# Shaping a minibinder against a DUF4242 domain

The target, a bacterial DUF4242 domain-containing protein: MAQDGLQTFVIERPIPGVGSFPLARKEGISRASNAAIAQMEGKVEWVHSYLTEVGTVCIYRATDEGQIADHAQLAGAPLGPITAVDRVLPD

The starting design, an 87-residue minibinder: MSEFERDEAEVERWFRENRSPEEFEEYRRAASNIKAFARRKAEEEGGSEEAALERYRRLRAALLRQLGGEGASEELRRLIRRILAAQ

Here is the predicted structure of the unmutated complex.
């Protein structure tokens, strides 16, 4: 269980070609996501996003999986598989 | 026209007159998403149209606070402060 009551999730979003979008378009995606986060009263937190030629792989912290779906609706973001991160490999 | 609808129209007019078409569409999409979300939550909770409007106002306030933050003109900040004070 996370210290702040948030759990880590990996989210895949199908957005063909996003890795090659012009910077301004990538910035627009970020703005929409940040606006949605601000609307959610601390229930989601963005950690990192990787952009590929087929979509994004986003790392979020959230109180539950439903908050990830709510964030996607508020942000207008496509939503693919959501995977909860339960453990990490020991070193 | 309700006071809420008038305030909403004023923000849209400001964007249309002062920002690029792309920025205006970004705001419109965000506001539309908030409305749809608020309606869905009210339906899920068995709530009224009034409950949906209350949630929409709260979520729009969060959006407006973000718009009135870094990089916002004083004119936009003043408009946002007036709208939020009326809620």
């Amino acid at each position: 269980m996370a210290q702040d009551g948030l759990q880590t999730f990996v989210i895949e979003r199908p957005i063909p070609g996003v890795g090659s979008f012009p910077l301004a378009r990538k910035e627009g995606i970020s703005r929409a996501s940040n606006a949605a986060i601000a609307q959610m009263e601390g229930k989601v937190e963005w950690v990192h996003s990787y952009l590929t030629e087929v979509g994004t792989v986003c790392i979020y912290r959230a109180t539950d999986e439903g908050q990830i779906a709510d964030h996607a609706q508020l942000a207008g973001a496509p939503l693919g598989p959501i995977t909860a991160v339960d453990r990490v490999l020991p070193d | 026209m309700s006071e809420f609808e008038r305030d909403e129209a004023e923000v849209e007019r400001w964007f249309r007159e002062n920002r690029s078409p792309e920025e205006f569409e970004e705001y419109r999409r965000a506001a539309s998403n908030i409305k749809a979300f608020a309606r869905r939550k009210a339906e899920e909770e068995g709530g009224s149209e009034e409950a949906a409007l209350e949630r929409y106002r709260r979520l729009r306030a969060a959006l407006l606070r973000q718009l009135g933050g870094e990089g916002a003109s004083e004119e936009l900040r003043r408009l946002i402060r007036r709208i939020l004070a009326a809620q």

The site spans two helical stretches of the target. One presents R31, A32, N34, A35, A38 and Q39, with E41 in the loop beyond. The other presents D70, Q73, L74 and A75. The binder meets them with its second and third helices.

Nothing here is measured in a lab: the structures are computed, and each outcome reflects a model's assessment of the interface. Each round edits the working design, the best one so far.

## The L74 patch and the R31 helix

Round 1 makes the edit F37Y, which is predicted to reduce affinity sharply. In the starting design, F37 on the binder's helix 2 rests against the target's D70, Q73 and L74. With tyrosine, the model cannot place the binder with confidence. The only addition is a hydroxyl, so the ring may sit too snugly to take an extra polar atom. F37 stays.

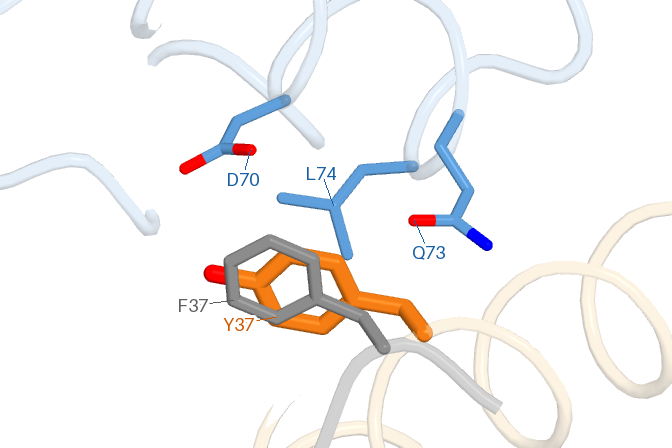
F37Y beside the target's D70, Q73 and L74, with the old side chain gray, the new one orange and target residues blue, as in all the close-ups. Each close-up shows one of several predicted models, with close polar atoms joined by dashes; only those that persist from model to model count as bonds in the text.

Round 2 moves to helix 3. Carrying Q66L, the binder is expected to bind far worse than the working design. Its Q66 lies against the target's A35, and the leucine variant has no reliable docking. A hydrophobic residue might seem a natural neighbor for alanine, but this spot may need a polar tip. The edit is dropped.

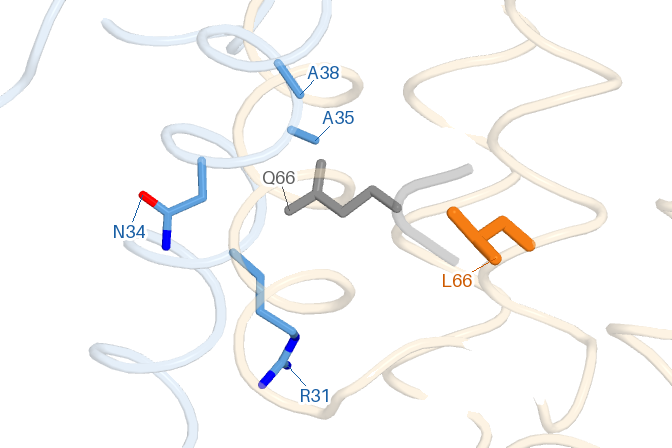
Q66L near the target's R31, N34, A35 and A38, with the designs superimposed.

With E26L in round 3, the binder is predicted to hold the target more loosely. E26, on helix 2, forms a salt bridge with the target's R31. Leucine still reaches R31 and also touches A32, but it cannot pair with a charge. Farther off, the bridge from the binder's R58 to the target's E41 disappears too. The new packing apparently fails to repay those losses, and E26 is kept.

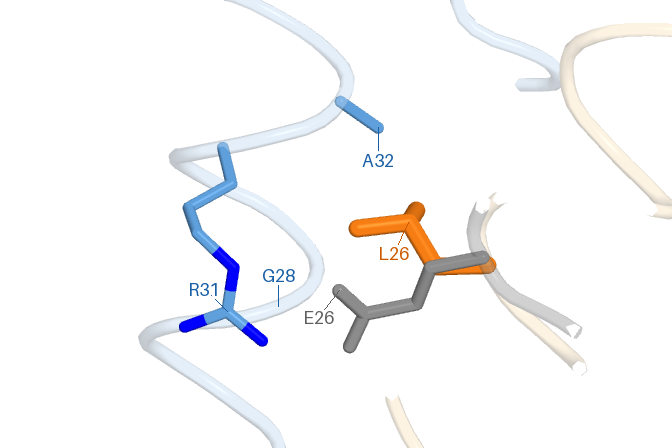
E26L beside the target's G28, R31 and A32.

## Around the target's D70

Round 4 tries K41N, a strongly affinity-reducing edit in the prediction. The binder's K41 reaches from helix 2 to form a salt bridge with the target's D70. Asparagine is shorter and uncharged, and the variant finds no convincing position on the target. The lysine's charge, its reach or both probably matter, and it remains.

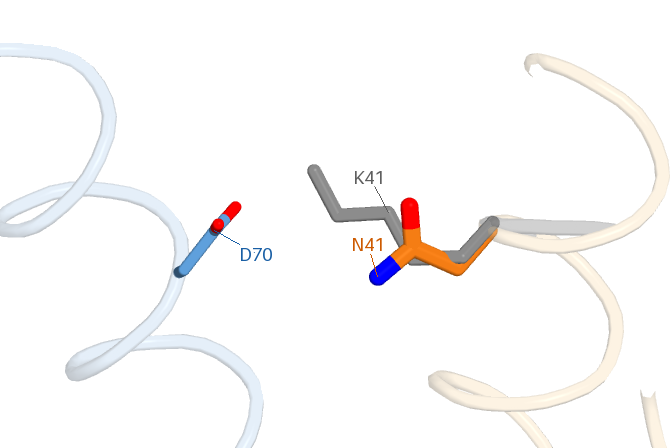
K41N near the target's D70, with the designs superimposed.

Carrying K41R and Q66I in round 5, the binder is modelled as binding far worse. The lysine's bridge to the target's D70 and the glutamine's contact with A35 give way to an uncertain complex. Arginine keeps the positive charge, though in a bulkier group, while isoleucine makes position 66 hydrophobic again. Either could be responsible, so this does not show that arginine alone would fail. Neither is kept.

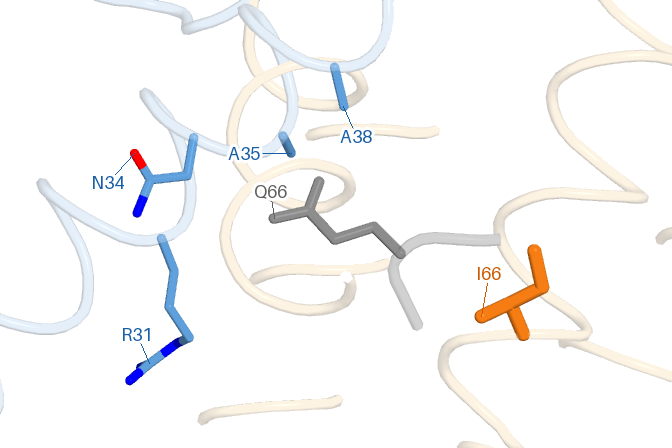
Q66I near the target's R31, N34, A35 and A38, with the designs superimposed.

Round 6 pairs K41H with R58K, and predicted binding is much looser. Both edits alter salt bridges, from the binder's K41 to the target's D70 and from its R58, on helix 3, to the target's E41. Histidine is short and mostly neutral, and lysine offers fewer hydrogen bonds than arginine. No dependable arrangement emerges, and the two effects cannot be separated. Both edits are discarded.

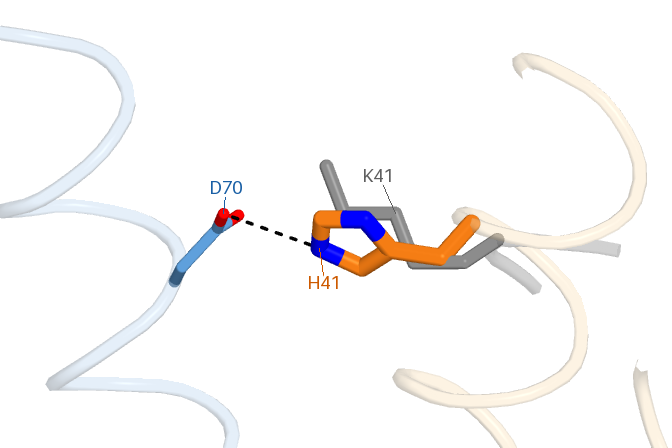
K41H beside the target's D70.

## The A38 ridge and the Q73 side

In round 7, A62T is predicted to enhance affinity. The binder's A62, on helix 3, touches the target's Q39. Threonine keeps that contact and extends to A38. Its slightly larger side chain plausibly fills spare room between the helices while staying polar enough for a neighbor like glutamine. T62 joins the working design.

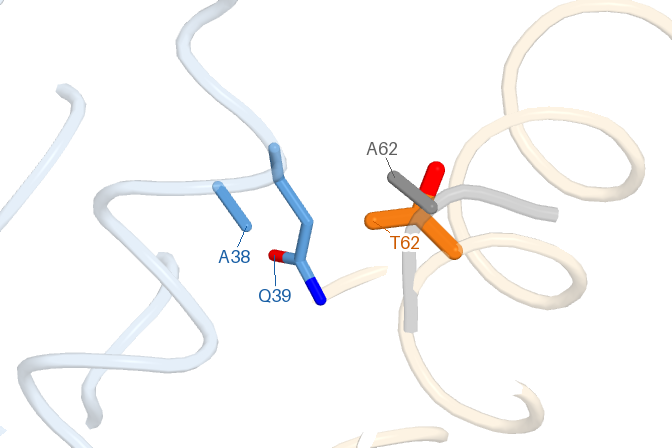
A62T beside the target's A38 and Q39.

Carrying F37N in round 8, the binder is expected to bind far worse than this new working design. A small amide replaces the ring that covers the target's D70, Q73 and L74, and the docking becomes unreliable. Together with the tyrosine result, this suggests that the patch wants a broad, wholly nonpolar side chain. F37 is retained.

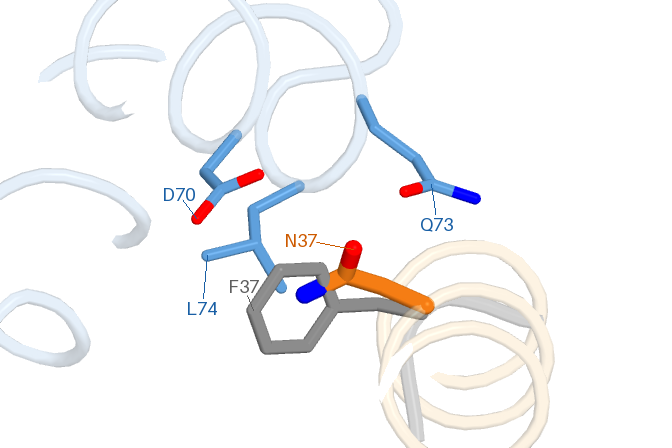
F37N near the target's D70, Q73 and L74, with the designs superimposed.

Round 9 brings R40I, and the computed hold on the target is much weaker. R40, on the binder's helix 2, forms a salt bridge with the target's D70 and a hydrogen bond with Q73. Isoleucine's side chain can make neither, which probably explains why the model no longer settles on a placement. The arginine stays.

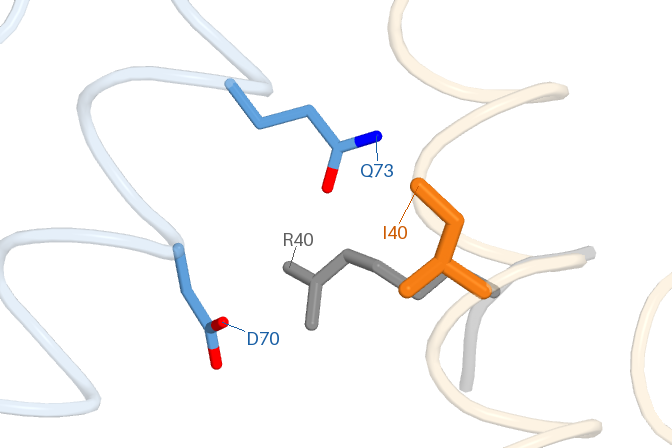
R40I near the target's D70 and Q73, with the designs superimposed.

## Along the A35 helix

Round 10 combines I34V and Q66E, a pair predicted to enhance affinity. On the binder's helix 2, I34 lies against the target's Q39, whereas the smaller valine only grazes Q39 and L74. In the working design, Q66 touches the target's A35 and hydrogen-bonds to the backbone of N34. Glutamate gives up that bond but rests on both A35 and A38. The binder's L59 also gains a backbone hydrogen bond to Q39.

The helices may be seating more comfortably, with position 66 still long and polar, though neither edit can be credited alone. Both carry forward.

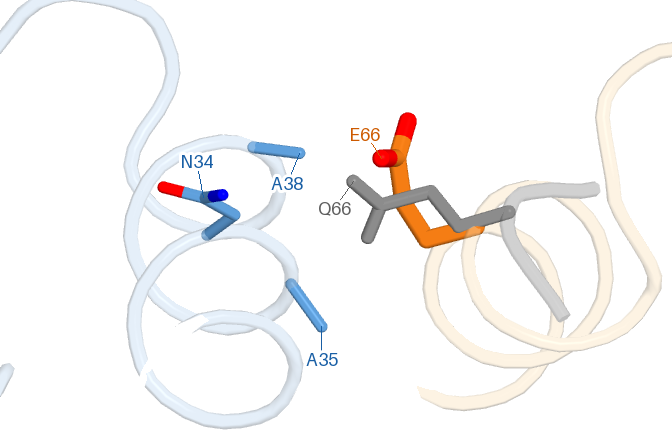
Q66E beside the target's N34, A35 and A38.

Carrying E26D and E66V in round 11, the binder is predicted to bind worse, and it docks differently. Aspartate keeps the charge of E26 but is a carbon shorter, and it has no stable contact in place of the bridge to the target's R31. Valine leaves A35 and A38 and lands on the target's V10. Either edit might drive the move, although the result fits the earlier setbacks with hydrophobic residues at position 66. Both glutamates remain.

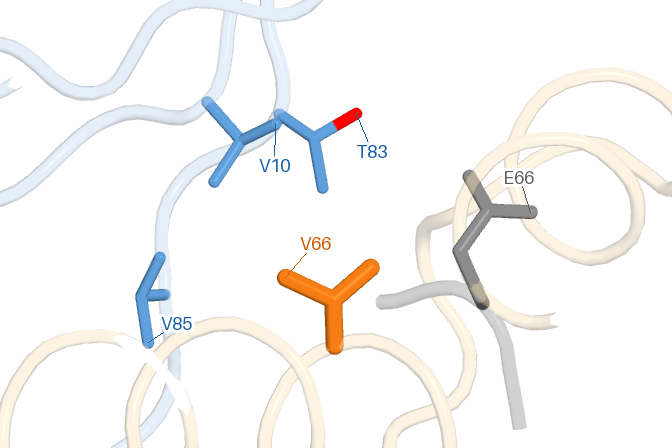
E66V with the target's V10, T83 and V85, with the designs superimposed.

## Helix 2 against Q73, L74 and A75

With N33Y in round 12, the modelled binding is far looser. The binder's N33 sits against the target's L74, and in the starting design it also hydrogen-bonds to that residue's backbone. Tyrosine leaves the complex poorly defined, perhaps because a large ring cannot fit so close to the target's main chain. N33 is kept.

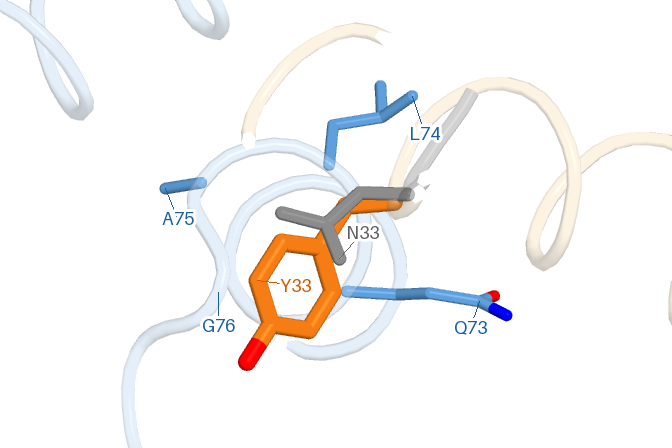
N33Y near the target's Q73, L74, A75 and G76, with the designs superimposed.

Round 13 makes R40H and L63F, together predicted to cut affinity steeply. Histidine lacks the reach and dependable charge with which the binder's R40 engages the target's D70 and Q73. On helix 3, L63 only brushes the target's A35 and Q39, and phenylalanine adds bulk there. The model finds no trustworthy fit. Losing the arginine could be enough, given R40I, so the effect of L63F is unresolved. Neither is adopted.

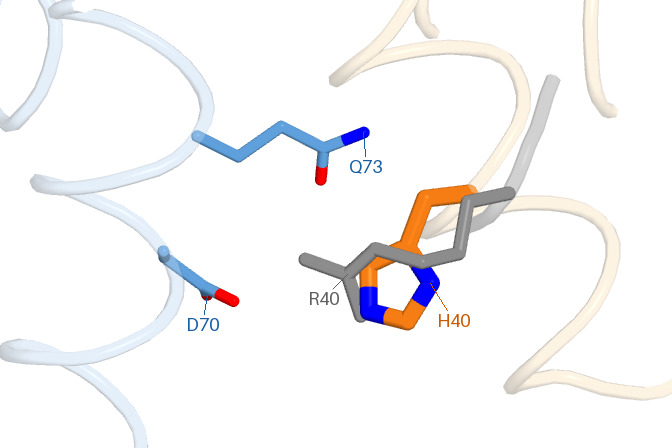
R40H near the target's D70 and Q73, with the designs superimposed.

Carrying A30L and L64I in round 14, the binder is expected to bind better than the working design. A30, on helix 2, has no lasting contact with the target, but leucine reaches A32 and A75, linking the two stretches of the site. Those alanines offer a small nonpolar surface that suits it. Position 64, on helix 3, stays out of contact, while the binder's L67 gains packing against the target's R31. L30 is the more obvious explanation, but it is not tested alone. Both edits are kept.

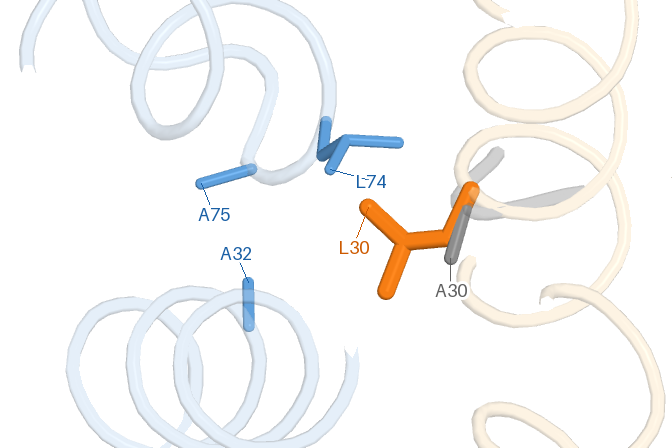
A30L beside the target's A32, L74 and A75.

## Helix 3 beyond the contact surface

With E54R in round 15, the binder is predicted to hold the target about as tightly as the working design does. Neither glutamate nor arginine at this helix 3 position makes a consistent contact with the target, which may be why a full charge reversal matters so little. The working design keeps E54.

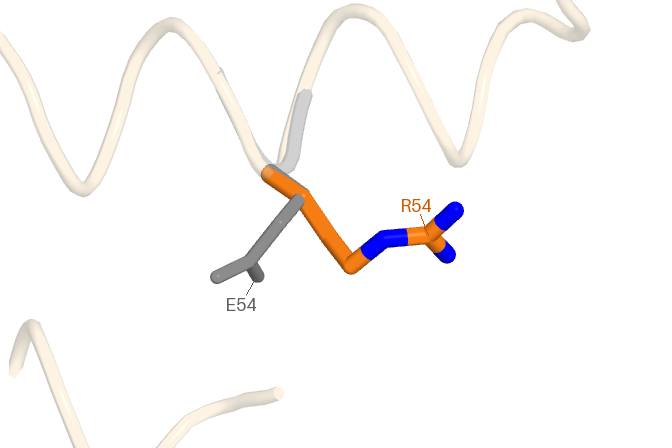
E54R, with no target residue close enough to draw.

Round 16 makes R60M, an affinity-enhancing edit in the prediction. It replaces a charged side chain on helix 3 with a flexible nonpolar one, but neither steadily touches the target. The contacts do not explain the gain. M60 is carried forward.

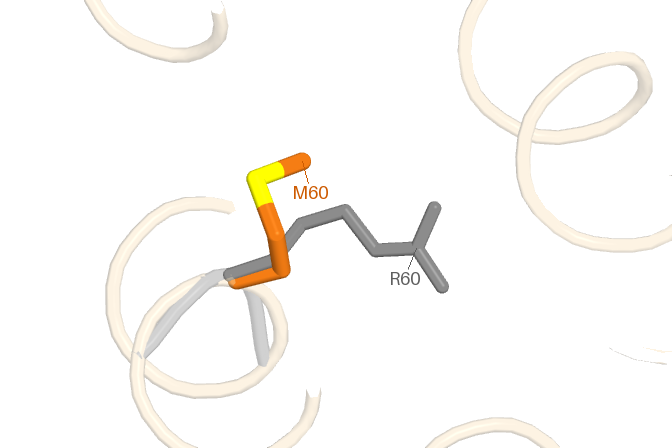
R60M, with no target residue close enough to draw.

## What this target wants

The best design overall carries A30L, I34V, R60M, A62T, L64I and Q66E. Its interface is modelled with confidence, and it is predicted to bind far better than the start.

Its sequence: MSEFERDEAEVERWFRENRSPEEFEEYRRLASNVKAFARRKAEEEGGSEEAALERYRRLMATLIRELGGEGASEELRRLIRRILAAQ

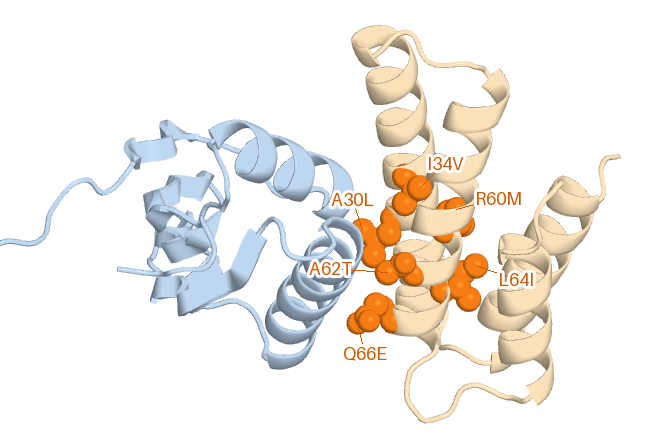
The final complex, with the target pale blue, the binder pale orange and the side chains that differ from the start as orange spheres.

On the binder's helix 2, the predictions favor the nonpolar ring of F37 over the target's D70, Q73 and L74. Next to it belong the long positive side chains of R40 and K41, both paired with D70, and the compact N33, which hydrogen-bonds to the backbone of Q73 and L74. They also favor E26, long enough to reach the target's R31, and a design with L30 spanning A32 and A75.

On helix 3, the favored arrangement has R58 paired with the target's E41, L59 against Q39, a modest T62 on A38 and Q39, and a long, polar E66 across A35 and A38. L30 and E66 each arrive with a second edit, so their individual worth is less certain than that of T62.

The predictions argue against adding polarity at binder position 37, a large ring at 33, hydrophobic residues at 66, and short or uncharged replacements at 26, 40 and 41. They favor added nonpolar contact where it fills open space and leaves the salt bridges intact.